Mutations at the interface of a minibinder with a methylmalonyl-CoA mutase family protein

The target was a bacterial protein of the methylmalonyl-CoA mutase family, or possibly one domain of it. The binding site was a largely hydrophobic surface of helices and strands, bordered by charged residues.

Target sequence: MKKYKKILLAKMGLDCHDTGIVTMAQLLRDAGFEVIYLGLHNTPEKVLRIAQDEDVSVIGISFLSGQHLVQMKKLMDLINQSQDKFIVLAGGVIPKEDIPKLLNLGVARVFGPGTMSSEIAGFIQGTL

Starting minibinder, 87 residues: GEEERARRAAIELLAPVMFIMVLLADDEDRPDHVSVAARWIKNFPDPKEAVRELRRRIEDELEELGYDDEIRDFSRDFFDELEKEFQ

All structures and outcomes described here were computed rather than measured, and real binding may differ.

In the starting model, the binder's first helix laid L13, V17, I20 and L24 across a nonpolar patch that included target L27, L28, F33 and V58. Its second helix brought R39 and W40 to target D30, and its third paired E61 with target R109. Each design was made from, and compared with, the best one so far, called the reference. Below, target residues are labelled as such, and all others belong to the binder.

Introduced into the starting binder, L13A+R39W gave a predicted affinity that was severely compromised. L13 had rested against target T23, L27, M116 and I124, and R39 had formed a salt bridge with target D30. The variant could not be placed reliably on the target. Alanine removes most of leucine's nonpolar surface and tryptophan lacks arginine's charge, so either mutation could have been responsible.

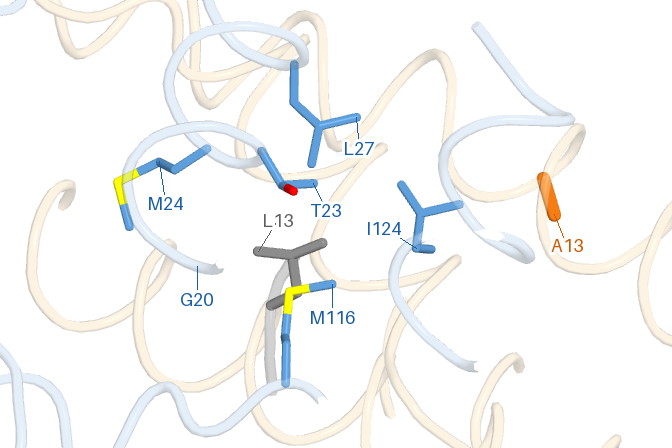
L13A overlaid on the earlier pose near target T23, L27, M116 and I124, with the old side chain gray, the new one orange and target residues blue. Only one of the repeated predictions is pictured each time, with dashes for its possible hydrogen bonds; only those that persist from model to model count as bonds in the text.

P16V+V36K+W40S was evaluated next and was predicted to bind far more weakly than the reference. P16 had contacted target M24 and F111, while V36 and W40 had covered target A31, with W40 also hydrogen bonding to target D30. No dependable pose emerged. Losing the large indole ring and placing a charge at a packing position were both plausible causes.

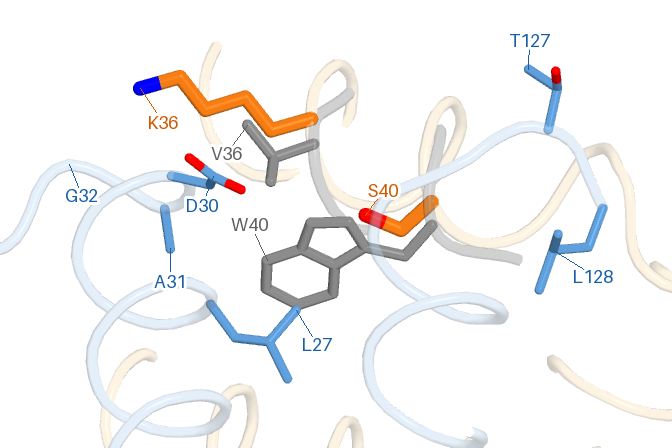
W40S and V36K beside target L27, D30 and A31.

Binding was examined for N43T+Y67I, and the computed result was a loss relative to the reference. Both positions lay in loops, with N43 only grazing target F123 and T127, and Y67 target A108. The variant's placement was uncertain, and such marginal contacts did not explain the loss.

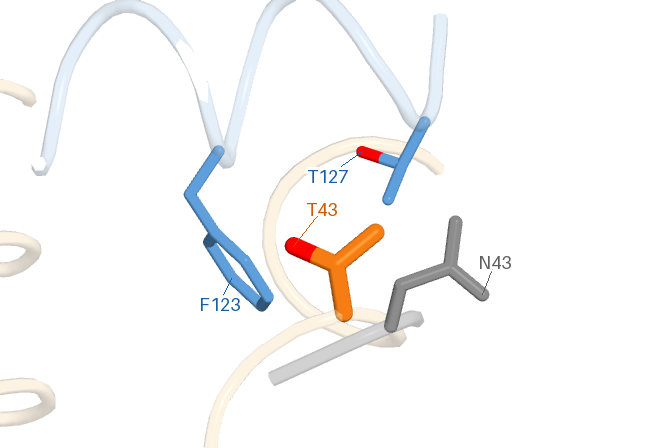
N43T beside target F123 and T127.

A10V+L24V+E61L was predicted to render the binder much less potent at binding the target. A10 had been peripheral, but L24 had nestled among target K5, I7, F33 and V58, and E61 had paired with target R109. No reliable complex was obtained. Valine's shorter reach at position 24 or the removal of the charge at position 61 may have contributed.

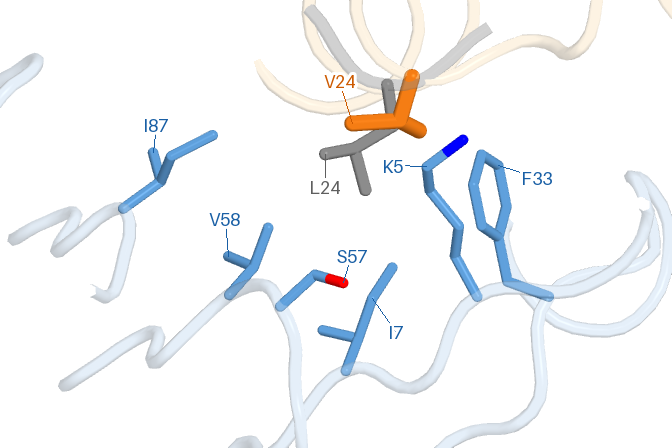
L24V overlaid on the earlier pose, with target K5, I7, F33 and V58.

With L13W+N43V+L65A, modelled affinity worsened. The mutations enlarged the closely packed L13, altered loop position 43 and shortened L65, which had leaned on target L103 and R109 from the third helix. The new pose was unresolved, so crowding at position 13 and lost packing at position 65 remained only possibilities.

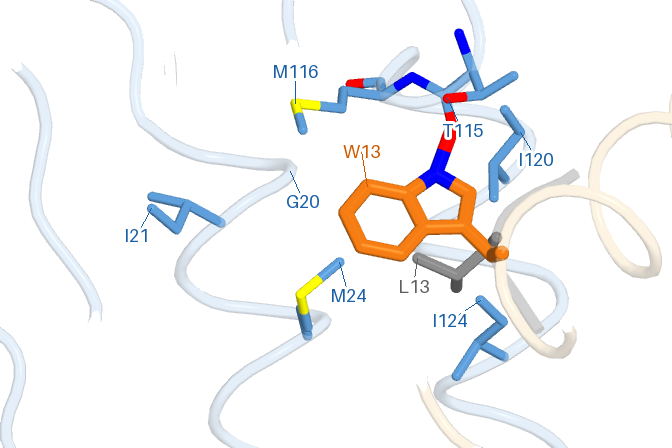
L13W among target G20, M24, M116, I120 and I124.

A10Q+P16T+E64R seemed to help predicted binding greatly. In the first helix, Q10 reached target F123, whereas alanine had only skimmed target I120 and I124, and T16 kept proline's contacts with target M24 and F111. In the third, R64 came lightly against target L103 and A108, where glutamate had made no lasting contact. E12 gained a hydrogen bond to the backbone of target G112, and L13 exchanged target M116 and I124 for target M24. Replacing proline restores a backbone amide hydrogen and may have regularized the helix, although no mutation was tested alone. This design became the reference.

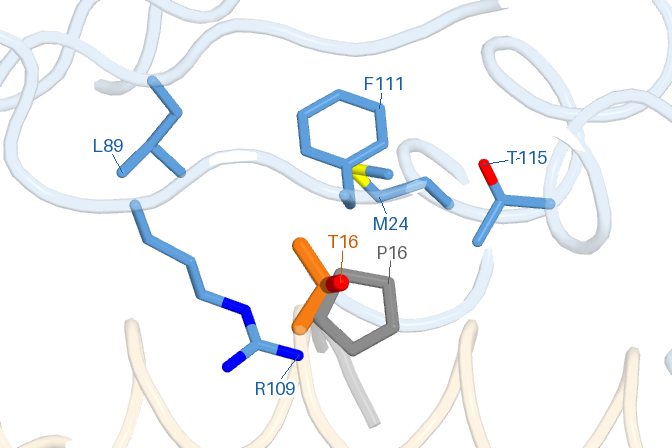
P16T near target M24, R109 and F111.

Introduced into this reference, E12N+W40Y+N43L sharply reduced the expected affinity. N12 lost the hydrogen bond to target G112. Y40 still bonded to target D30 but left target A31 for target F123, I124 and T127, next to new packing by L43, and V17 lost target M24. The added contacts apparently did not compensate for those given up.

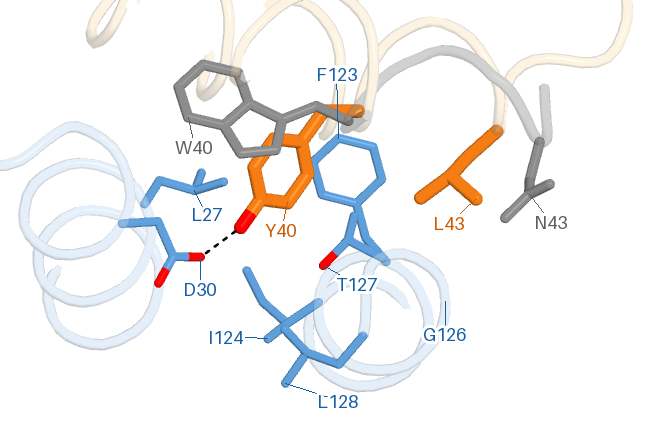
W40Y and N43L with target L27, D30, F123 and T127.

On evaluation, H33F+R57M was predicted to bind more strongly than the reference. In the second helix, H33 had lain against target F33, and the phenylalanine contacted both that residue and target A31. M57, in the third helix, brushed target R109, where arginine had had no stable contact. M21 also gained target A31, R64 bonded to the backbone of target A108, and E12 traded its bond to target G112 for a salt bridge with target R109. A nonpolar ring probably suited the patch at position 33, though removing a positive charge near target R109 could also have helped. Both mutations were carried forward into the reference.

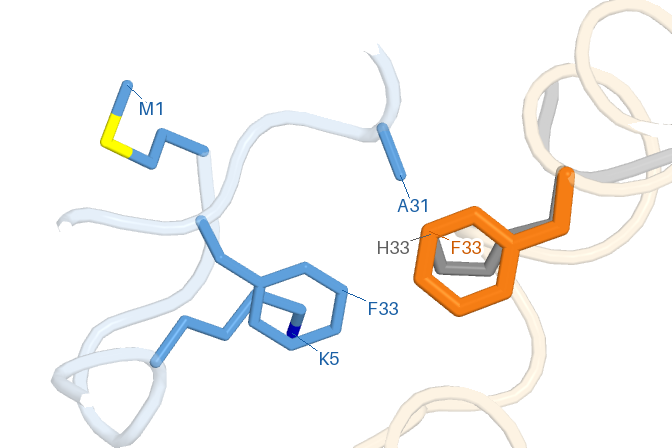
H33F beside target K5, A31 and F33.

For F19I+F33M+F44W, the computed result was a loss of binding relative to the reference. F19 had spanned target L89, A108 and R109, whereas I19 scarcely reached the last of these. M33 kept target F33 but exchanged target A31 for target Y4, and W44 retained the loop's contact with target F123. V17 lost target M24. Reduced coverage at position 19 was a likely contributor, but was not isolated.

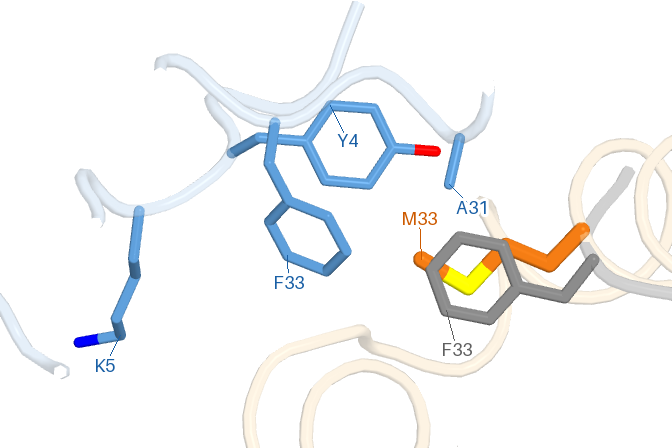
F33M beside target Y4, A31 and F33.

I20A+L24M+D26N was expected to make binding far weaker. I20 had sat among target I7, L28, V58 and L89, with L24 alongside on target I7, F33, S57 and V58, while loop residue D26 had hardly met target K2. The variant had no trustworthy pose. Alanine probably left the hydrophobic cluster underfilled, and the more flexible methionine may have added to the cost.

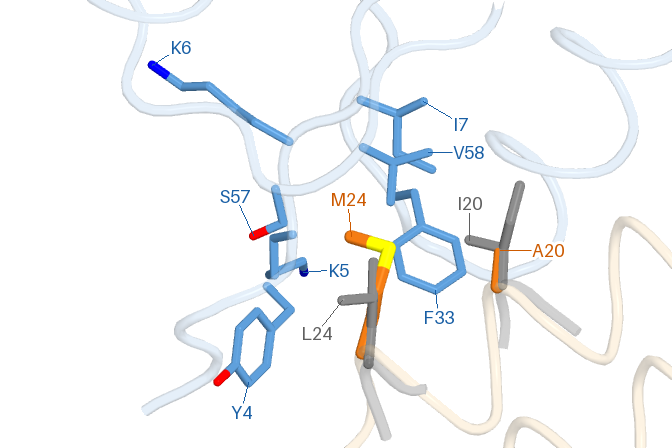
L24M and I20A with target I7, F33, S57 and V58.

With Q10V+L13S+I20W, predicted affinity worsened greatly. Q10 had contacted target F123, and L13 had lain on target T23, M24, L27 and I120. New contacts could not be assigned with confidence. A small polar serine seemed poorly matched to that surface, and tryptophan may have been too large for the space occupied by I20.

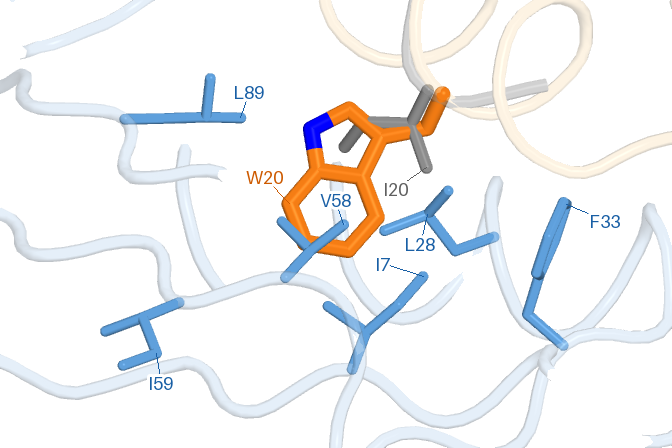
I20W overlaid on the earlier pose, among target I7, L28, V58 and L89.

W40Y+N43L seemed to hurt binding in the model. Y40 kept target L27 and the hydrogen bond to target D30, but again moved from target A31 to target F123. L43 settled on target F123 and G126, where asparagine had made little contact. Meanwhile V17, M21 and L24 lost target M24, A31 and I7, respectively, suggesting that packing at the edge came at the expense of the first helix.

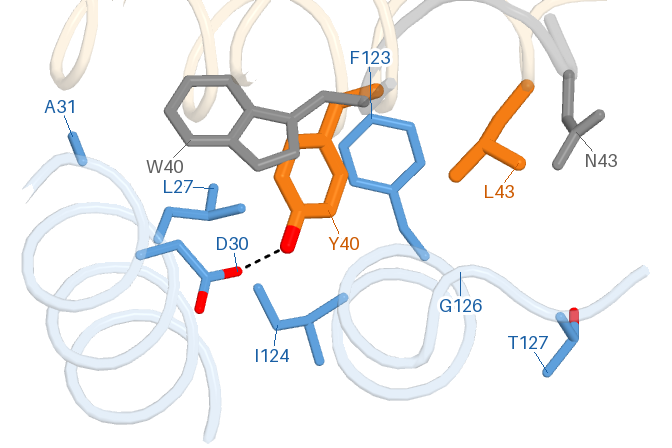
W40Y and N43L with target D30, A31, F123 and G126.

Introduced into the binder, E12N+I20V gave a predicted affinity that was roughly conserved. N12 gave up the salt bridge with target R109. V20 kept target L28 and V58 and gained target F33 in place of target I7 and L89, while L24 also lost target I7. The salt bridge therefore appeared dispensable in this combination, and a smaller branched side chain adequate at position 20. The reference was retained.

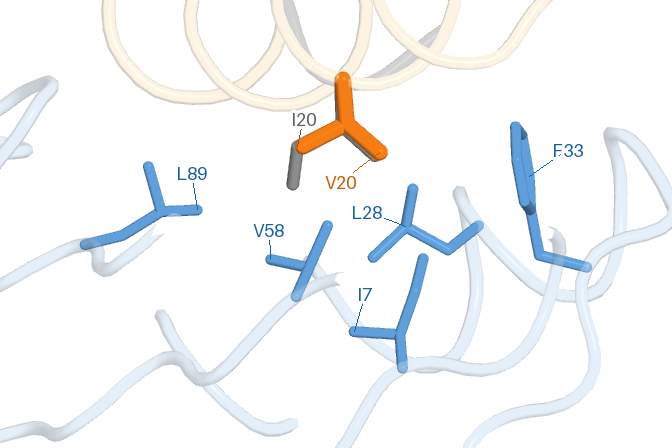
I20V among target I7, L28, F33, V58 and L89.

D26E+W40Y was evaluated and was computed to bind much more weakly than the reference. E26, like aspartate, stayed at the fringe near target K2. Y40 hydrogen bonded to target D30 and the backbone of target L27 but no longer covered target A31. V17, F19 and I20 lost target M24, A108 and V58, respectively, which may have outweighed the added hydrogen bond.

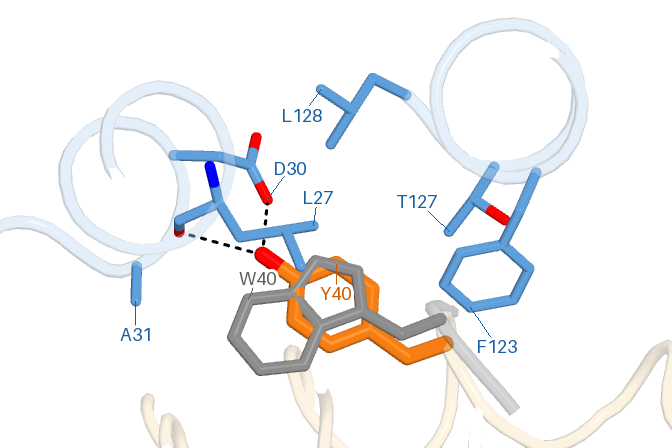
W40Y near target L27, D30, T127 and L128.

Binding was examined for A9Y+E12Q+T16Y, and the prediction was a large loss. Y9, like alanine, made only glancing contact. Q12 lacked the salt bridge to target R109, and Y16 kept target M24 and F111 but lost threonine's hydrogen bond to the same arginine. The binder shifted, separating A6, Q10 and L13 from target E119, F123 and M24, respectively. A bulky ring at position 16 may have displaced the first helix.

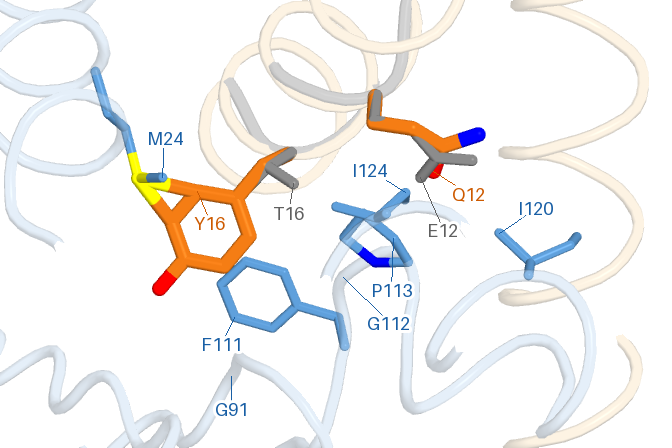
T16Y and E12Q with the old binder overlaid on the new pose, near target M24, F111, G112 and P113.

L13M+W40Y was predicted to leave the binder far less potent at binding the target. M13 preserved leucine's contacts except that with target T23. Y40 kept target L27 and D30 but left target A31 for target F123, I124 and T127, while V17 lost target M24 and M21 lost target A31. Every design containing W40Y fared worse and lost the V17 contact with target M24, which implicated the tyrosine, although it was never tested alone.

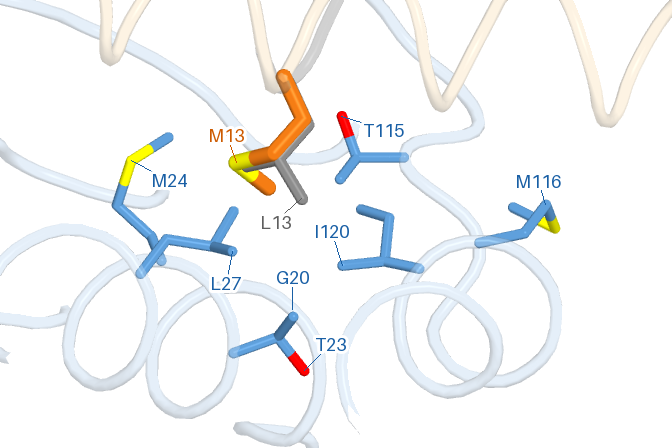
L13M among target T23, M24, L27 and I120.

The best design overall carried A10Q+P16T+H33F+R57M+E64R. It was predicted to bind far better than the starting binder, and its interface was modelled with confidence.

Final sequence: GEEERARRAQIELLATVMFIMVLLADDEDRPDFVSVAARWIKNFPDPKEAVRELRRMIEDELERLGYDDEIRDFSRDFFDELEKEFQ

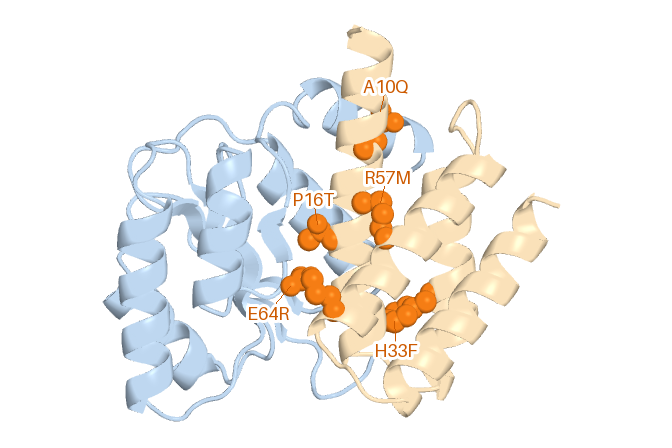
The final complex, with the target pale blue, the binder pale orange and side chains that differ from the start as orange spheres.

Taken together, the predictions favored a first helix with medium-sized aliphatic side chains at positions 13, 17, 20 and 24, covering the surface around target M24, L27, L28, F33 and V58. Leucine was preferred at 13 and 24, and isoleucine or apparently valine served at 20. Around this core, the favored binder had glutamine at 10 reaching target F123, a compact threonine at 16, and phenylalanines at 19, on target L89 and A108, and at 33, on target A31 and F33. Tryptophan at 40 combined packing on target L27 and A31 with a hydrogen bond to target D30. At the rim, R39 and E61 complemented the charges of target D30 and R109, and R64 bonded to the backbone of target A108.

The predictions disfavored designs with very small or very large residues at 13 or 20, tyrosine at 16, or replacements for F19, L24 or W40, as well as those that gained peripheral contacts while loosening the first helix. Because mutations were always made in combination, these preferences for individual positions remained inferences.